Substitutions in a minibinder against bacterial dihydrofolate reductase

The target was bacterial dihydrofolate reductase: MILSVIVAVAENGVIGNAGRMPWHISEDLKRFKRITSGHPVVMGRKTFESLGSKPLPNRLNIVVTRNPEFTVPEGVVAVSSLEQVAEKYKDTAKEVFIIGGGEIYRQAVPLADKLYLTRIQAAPQGDTHFPEITADRWRMVWNETHPAAGETPAFEFTDYIRVGR

The starting minibinder was: MDVQFLAELAEKHKGDFEFMRNVAILVLGYDDSDDPEKLDRLFMALFNIGNPESRKEFIELYKELA

Predicted structure:
């Protein structure tokens, strides 16, 4: 199994906020769709609820919740932990994507093999942060810079592989 | 996908970057358009959904892409 994290993050680490969201990045949304389509996607209960409890199409949707009574639509899988996802795929060559939210990212980053980070050149106020990554554990293997255009801030796609302990 | 459901979902999550991005990902999951200008207008309207004119434009643009 390849455990991958995919996320869009501001310069100050913010991934969610309680204020107005002033920006969208169409290229990031298209990249997310391209990279994750055909793969299992793993999310927390709050992230699934933010989708209106509708599965993302063309992907196996896995929801992590400790509530055994939590019901999911047909075709969606509920699990109680990230460890259950890792056990399910441990002997496979599948790439499995962690797509949020903040608590699931916090749990997943220590376990992940790859990171797909979209870095947004903005510093909004926010109440949810992506965990710090360090160069002793993560090596950038690809990037692509995109300058600011109109109301869209500058952003960068950055891909990492785990190195070291 | 019901456009009124999507508009209400976006209104509920206005001001949360992660959740609004998730709504946009859901919208894009059902879109087969290759018109980048129309998609940019669609997402601009979605991310400003609290404005009544933006909500109206989102609904109109989504129906054109469906």
């Amino acid at each position: 199994m390849i455990l991958s994290v995919i996320v869009a993050v501001a310069e100050n680490g913010v991934i969610g906020n309680a204020g107005r969201m002033p920006w969208h990045i169409s290229e990031d949304l298209k990249r997310f769709k391209r990279i994750t389509s055909g793969h299992p996607v793993v999310m927390g209960r709050k992230t699934f609820e933010s989708l209106g409890s509708k599965p993302l199409p063309n992907r196996l949707n896995i929801v992590v919740t400790r509530n055994p009574e939590f019901t999911v639509p047909e075709g969606v899988v509920a699990v109680s932990s990230l460890e259950q996802v890792a056990e399910k795929y441990k002997d496979t060559a599948k790439e499995v994507f962690i797509i949020g939210g903040g608590e699931i990212y916090r749990q997943a980053v220590p376990l992940a093999d790859k990171l797909y980070l979209t870095r947004i050149q903005a510093a909004p106020q926010g109440d949810t942060h992506f965990p710090e990554i360090t160069a002793d554990r993560w090596r950038m293997v690809w990037n692509e810079t995109h300058p600011a255009a109109g109301e869209t801030p500058a952003f960068e796609f950055t891909d990492y592989i785990r190195v070291g302990r | 996908m019901d456009v009124q459901f999507l508009a209400e979902l976006a209104e509920k999550h206005k001001g949360d970057f992660e959740f609004m991005r998730n709504v946009a990902i859901l919208v894009l999951g059902y879109d087969d358009s290759d018109d980048p200008e129309k998609l940019d207008r669609l997402f601009m309207a979605l991310f400003n959904i609290g404005n009544p004119e933006s909500r109206k434009e989102f609904i109109e643009l989504y129906k054109e892409l469906a």

Nothing was measured in the lab; every structure and effect here was a computed prediction.

In this binder, L28M was predicted to boost binding. Like the leucine, this helix 2 methionine lay against target L29, K30 and K33, with a backbone hydrogen bond to K33. Binder Y30 also gained a hydrogen bond to the backbone of target P55. An unbranched, flexible side chain may have fitted better along the lysine stems. This variant became the running best.

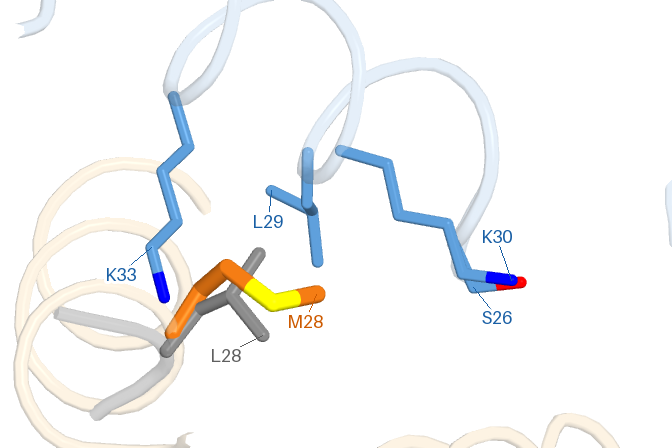
L28M beside target S26, L29, K30 and K33, with the old side chain gray, the new one orange and target residues blue. Here and below, any dashes link polar atoms that lie close in one sampled model; the description keeps to bonds found in a majority of the models.

With F19A and M44G together, the predicted hold on the target was much tighter. Binder F19 in helix 2 had rested on target S50, and binder M44 in helix 3 on target H24; their replacements hardly reached those partners. Other contacts went too, including binder H13's hydrogen bond to the target S50 backbone. Removing bulk may have relieved crowding, though neither substitution could be credited alone. Both were carried forward.

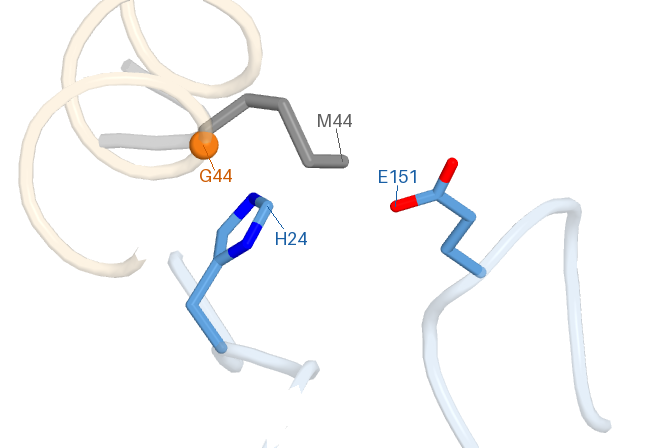
M44G with target H24 and E151.

As modelled, D31V appeared to leave the binder far better at binding the target. This loop residue kept its backbone hydrogen bond to target K33, while binder M20 and F47 gained contact with target M21. The valine made no packing contact of its own with the target, so the benefit was probably indirect, perhaps through loop shape or the loss of a charge. It joined the running best.

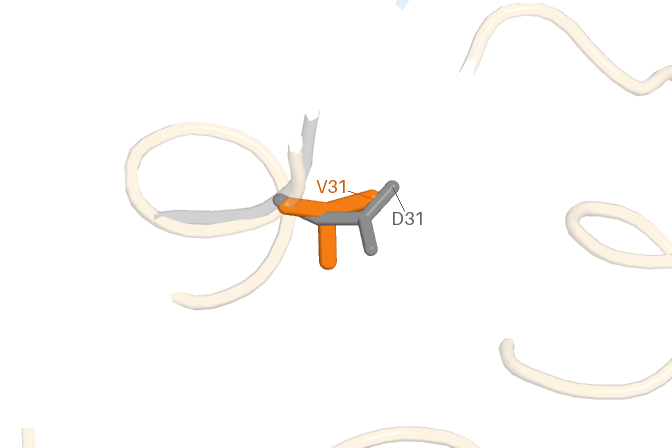
D31V, with no target residue near enough to be drawn.

By prediction, H13N likely had no effect on binding. The helix 1 histidine had leaned on target S50, which the shorter asparagine only grazed, and binder M20 and F47 lost touch with target M21. These contacts seemed dispensable, and the running best stood.

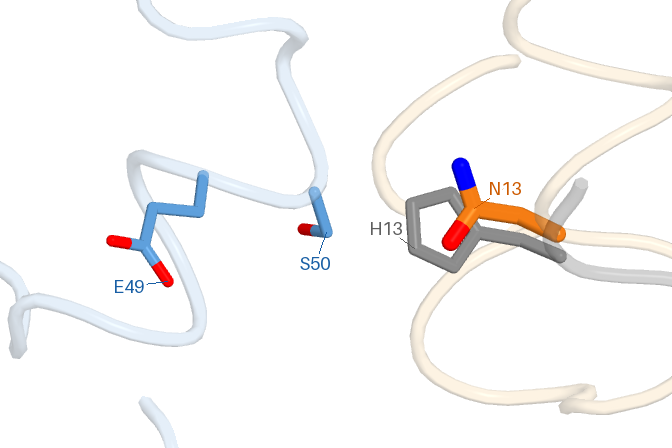
H13N with target E49 and S50.

A24L did not appreciably alter predicted binding. The helix 2 alanine touched target L29, and leucine reached target M21 as well. Binder F17 added contacts with target G16 and N17 and a backbone hydrogen bond with target G19. There was apparently room for a larger hydrophobic group but no reward for it, so alanine stayed.

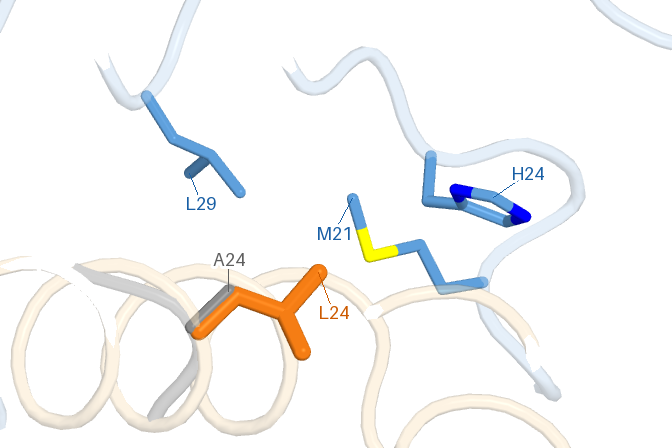
A24L among target M21, H24 and L29.

When L9Y was paired with D40I, the computed hold was much looser. Binder L9 in helix 1 had nestled against target L51 and G52; tyrosine left L51 for target S50 and hydrogen-bonded to the backbone of target E49 and S50. In helix 3, isoleucine could not replace the aspartate's hydrogen bond to target H24. Either loss could have outweighed the new bonds, and neither substitution was kept.

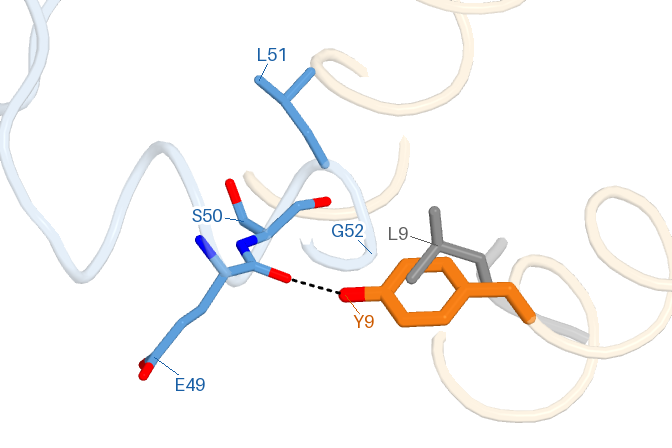
L9Y beside target E49, S50, L51 and G52.

In the model, G15A with V31E appeared to leave the binder worse at binding. Both loop positions kept their backbone hydrogen bonds, to target G19 and K33 respectively. Binder N48 gained a hydrogen bond to target R20, while binder M20 and F47 came away from target M21. The alanine may have strained a turn, or an acid at binder position 31 may again have been unfavorable. The pair was dropped.

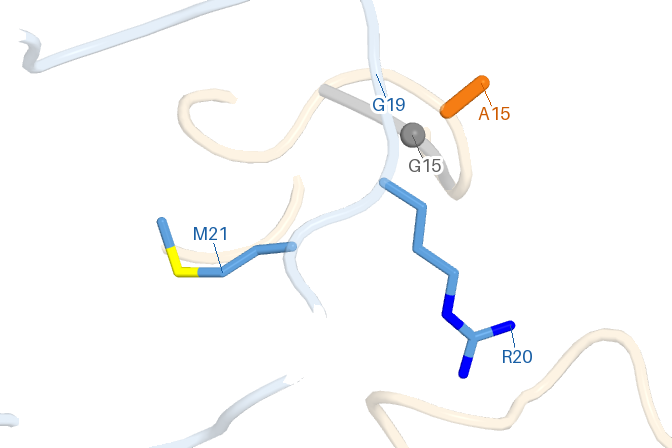
G15A with target G19, R20 and M21.

The prediction for E18D was that binding likely did not change. This helix 2 glutamate only skirted target I15, G16, G101, G102, Y105 and T128, and the shorter aspartate stayed near just I15 and G16. Binder D40 gained a hydrogen bond to target S26. Such glancing contacts probably left little to lose, and the running best kept its glutamate.

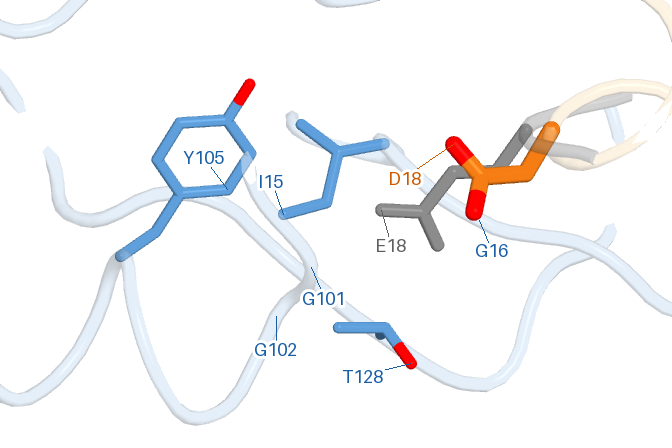
E18D with target I15, G16, G101, G102, Y105 and T128.

Together, G29E and G44Y were predicted to reduce binding. Where the glycines had scarcely met the target, the glutamate lay against target K33 and P57 and formed a salt bridge with R59, and the tyrosine met target H24 and E151. However, binder L26 lost target L56, binder M28 lost its packing against target K33, and binder V31 lost its hydrogen bond to that lysine. Added bulk at either site may have displaced the end of helix 2. Both glycines stayed.

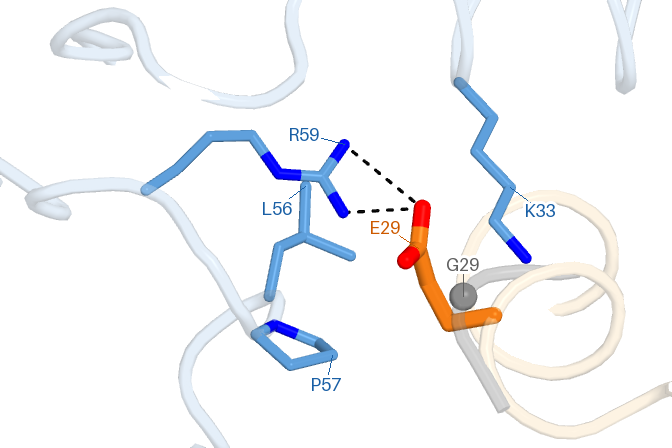
G29E among target K33, L56, P57 and R59.

After F47Y, the modelled hold was neither tighter nor looser. The helix 3 ring remained on target H24 but exchanged target M21 for W23, and binder M20 also lost target M21. This patch seemed to accept either aromatic ring, and the running best was unchanged.

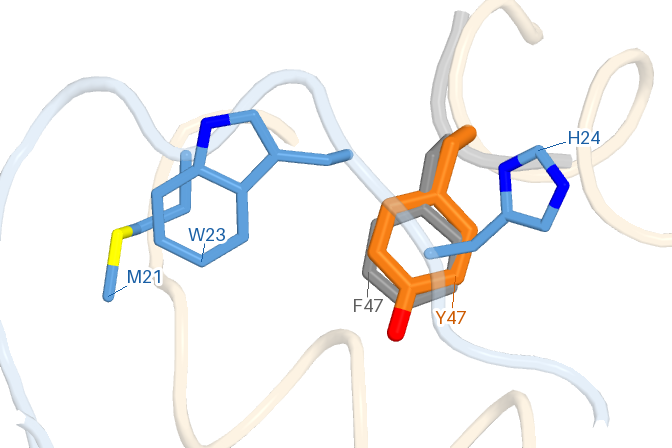
F47Y with target M21, W23 and H24.

M20I appeared, in the model, to leave the binder no better or worse at binding. The helix 2 methionine had touched target M21, whereas the shorter, branched isoleucine found no steady partner, and binder F47 lost target M21 too. That argued against these contacts explaining the gain from D31V. Methionine was retained.

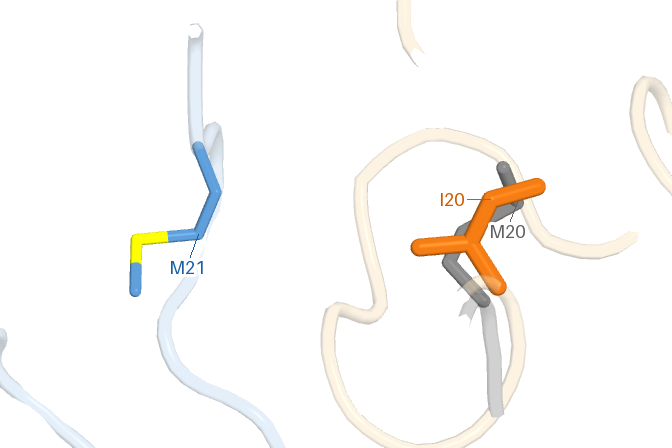
M20I beside target M21.

From what the model indicated, Y30H likely had no effect on binding. Either ring, at the end of helix 2, sat against target P57, although binder M20 and F47 slipped off target M21. A flat face against the proline may have been sufficient. The substitution was not carried forward.

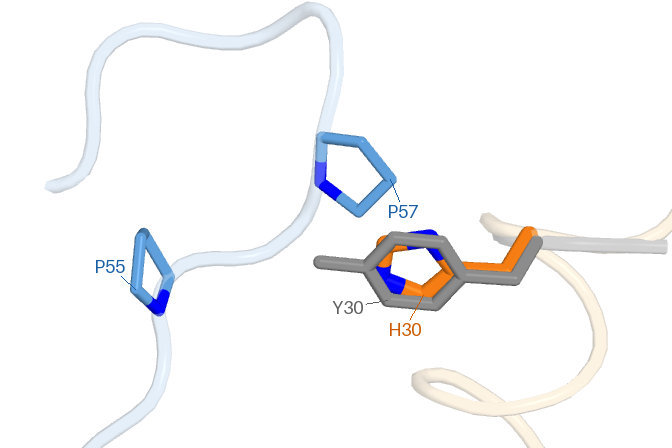
Y30H with target P55 and P57.

In this binder, H13L left predicted binding about the same. Unlike asparagine, leucine preserved the contact with target S50, while binder M20 and F47 again parted from target M21. With polar and hydrophobic replacements faring alike, the position seemed undemanding, and histidine stayed.

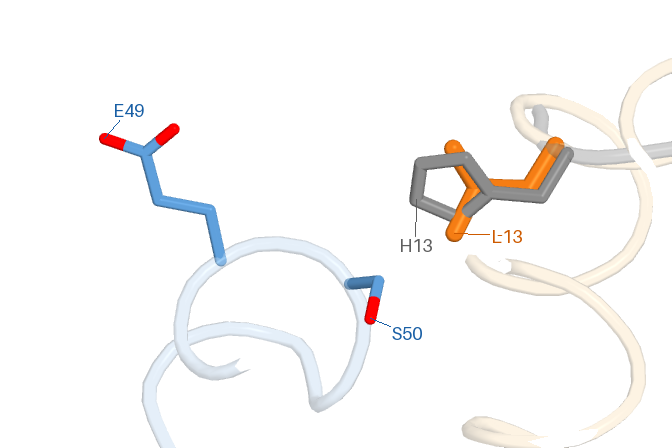
H13L with target E49 and S50.

With A19L, the expected hold neither tightened nor loosened. Leucine, like alanine, only brushed target S50, although binder H13 regained its hydrogen bond to that residue's backbone and binder F17 regained target I120. Binder position 19 therefore did not seem to require a tiny side chain. The running best kept alanine.

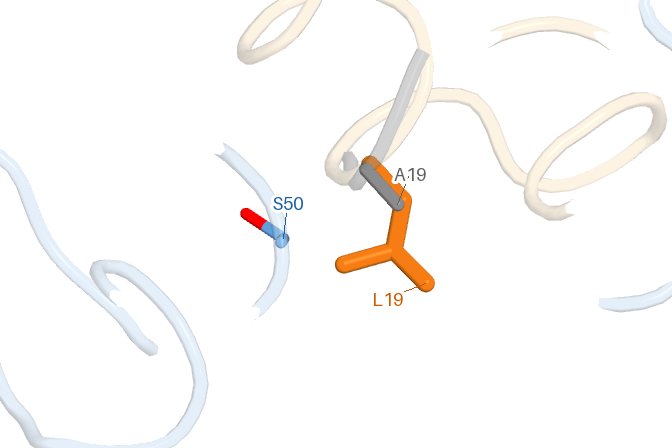
A19L beside target S50.

As modelled, L9F with L39S appeared to leave the binder far worse at binding. Phenylalanine, like tyrosine earlier, sat on target S50 and G52 and gave up L51. In helix 3, serine largely lost the contact that binder L39 had made with target K30. Two large losses with a ring at binder position 9 suggested that leucine fitted better there, but each included another substitution. The pair was discarded.

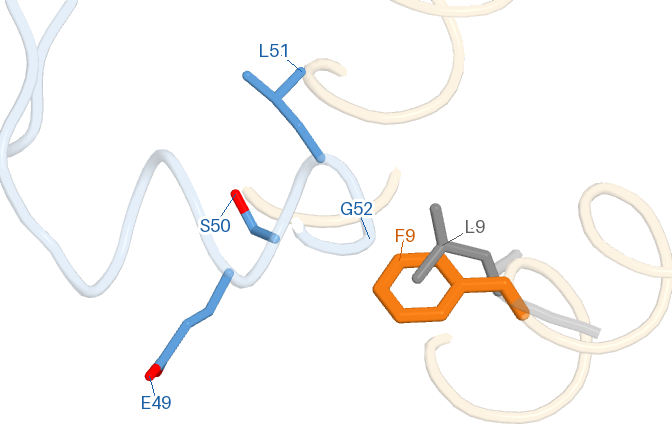
L9F beside target E49, S50, L51 and G52.

By prediction, F5Y with M28Y likely diminished binding. In helix 1, binder Y5 kept target K54 but traded packing against target G52 for a hydrogen bond to its backbone. Binder Y28 retained the methionine's contacts with target L29, K30 and K33. The contacts did not clearly explain the decline, though a rigid ring may have suited the lysine stems less well. Neither substitution was kept.

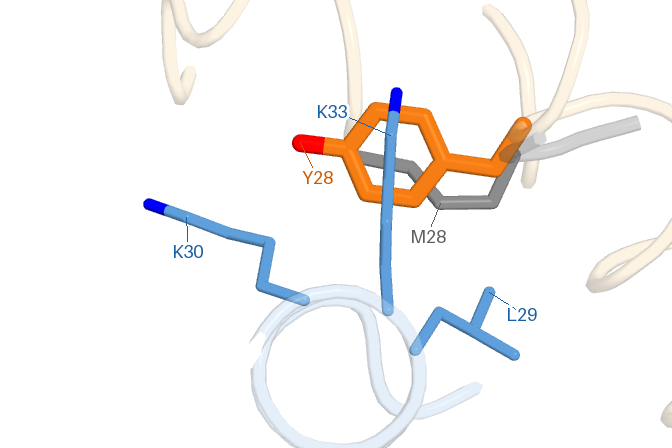
M28Y with target L29, K30 and K33.

R21Y and L26Q together did not alter predicted binding to any clear degree. In helix 2, tyrosine replaced the arginine's salt bridge to target D28 with a hydrogen bond, kept target A8 and added target L29. Glutamine stayed against target L56 and swapped hydrophobic contact with target L51 for hydrogen bonds to the backbone of L51 and K54. The new interactions may have offset those lost, and the running best stood.

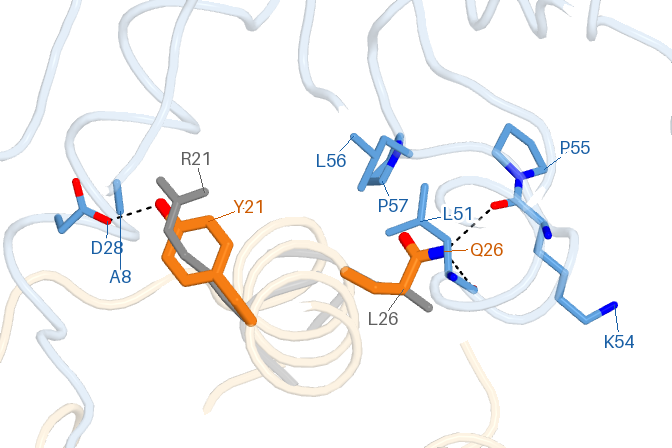
R21Y and L26Q with target A8, D28, L51, K54, P55, L56 and P57.

With V31H, the computed hold on the target was looser. The backbone hydrogen bond to target K33 persisted, and binder D32 even gained a salt bridge to that lysine. Binder M20 and F47 lost target M21, but they had done so in neutral variants too. Since histidine is not acidic, charge alone seemed unlikely to explain valine's advantage; its branched shape may have steadied the loop. Valine stayed.

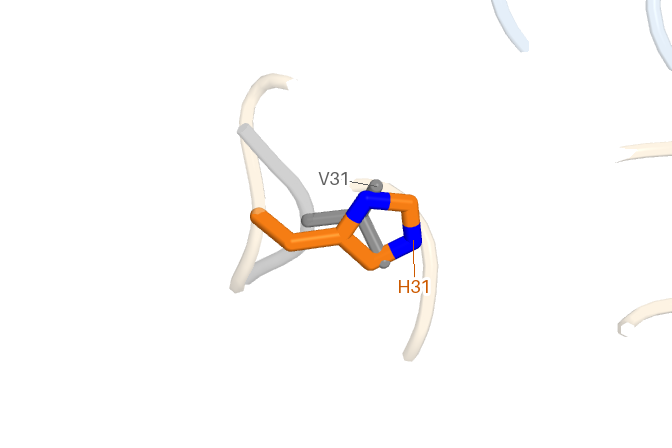
V31H, with no target residue near enough to be drawn.

In the model, G29V appeared to leave the binder no better or worse at binding. Valine settled against target K33, P57 and R59, which glycine had only approached, and the neighboring binder contacts with target K33 and L56 survived. A modest side chain seemed to fit here without helping, and it was not adopted.

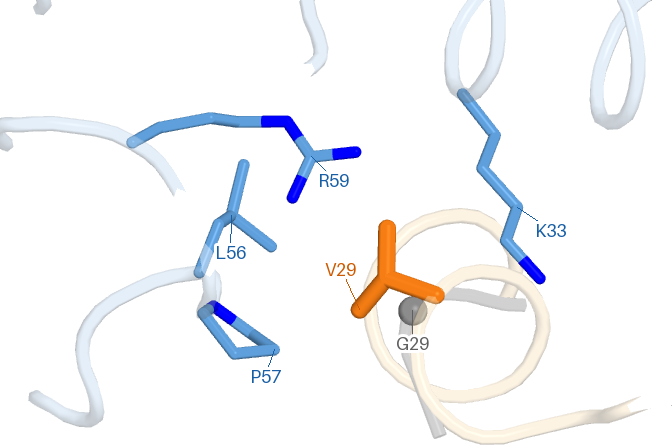
G29V among target K33, L56, P57 and R59.

The best design overall carried F19A, L28M, D31V and M44G. It had a confidently modelled interface and was predicted to bind far better than the start.

Its sequence was: MDVQFLAELAEKHKGDFEAMRNVAILVMGYVDSDDPEKLDRLFGALFNIGNPESRKEFIELYKELA

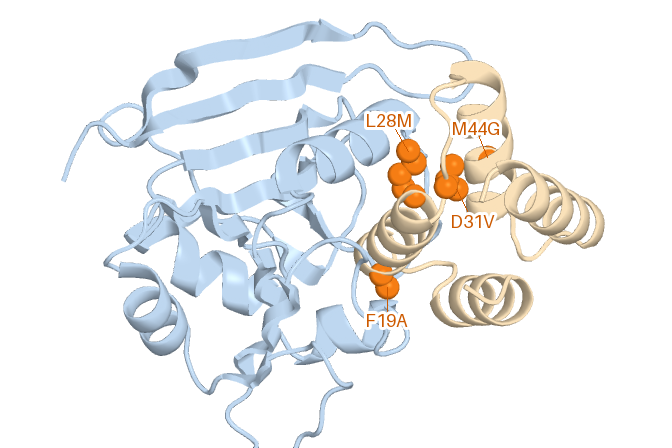
The whole final complex, with the target pale blue, the binder pale orange and side chains that differ from the start as orange spheres.

For this target, the predictions favored a largely hydrophobic helix 2, with binder A24 on target L29, binder I25 on target F32 and L56, and a flexible methionine at binder position 28 along target L29, K30 and K33. Polar links ran from binder R21 to target D28 and from binder N22 to target S50, although N22 and I25 were never varied. On the flanks, the preferred design placed binder F5 and L9 against the target loop from L51 to K54, binder L39 against target K30, and binder D40, F43 and F47 around target H24.

The clearest predicted preference was for valine at binder position 31 over aspartate or histidine. Trimming binder positions 19 and 44 together was also strongly favored, though leucine was tolerated at 19. Binder positions 13, 18, 20, 24, 29, 30 and 47 accepted the single substitutions tried, and 21 and 26 accepted a pair of hydrogen-bonding replacements.

From paired substitutions only, the predictions argued against rings at binder position 9 alongside loss of L39 or D40, tyrosines at 5 and 28, alanine at 15 with glutamate at 31, and glutamate at 29 with tyrosine at 44. Extra hydrogen bonds and salt bridges were no reliable guide to tighter predicted binding, especially where they came at the expense of existing packing.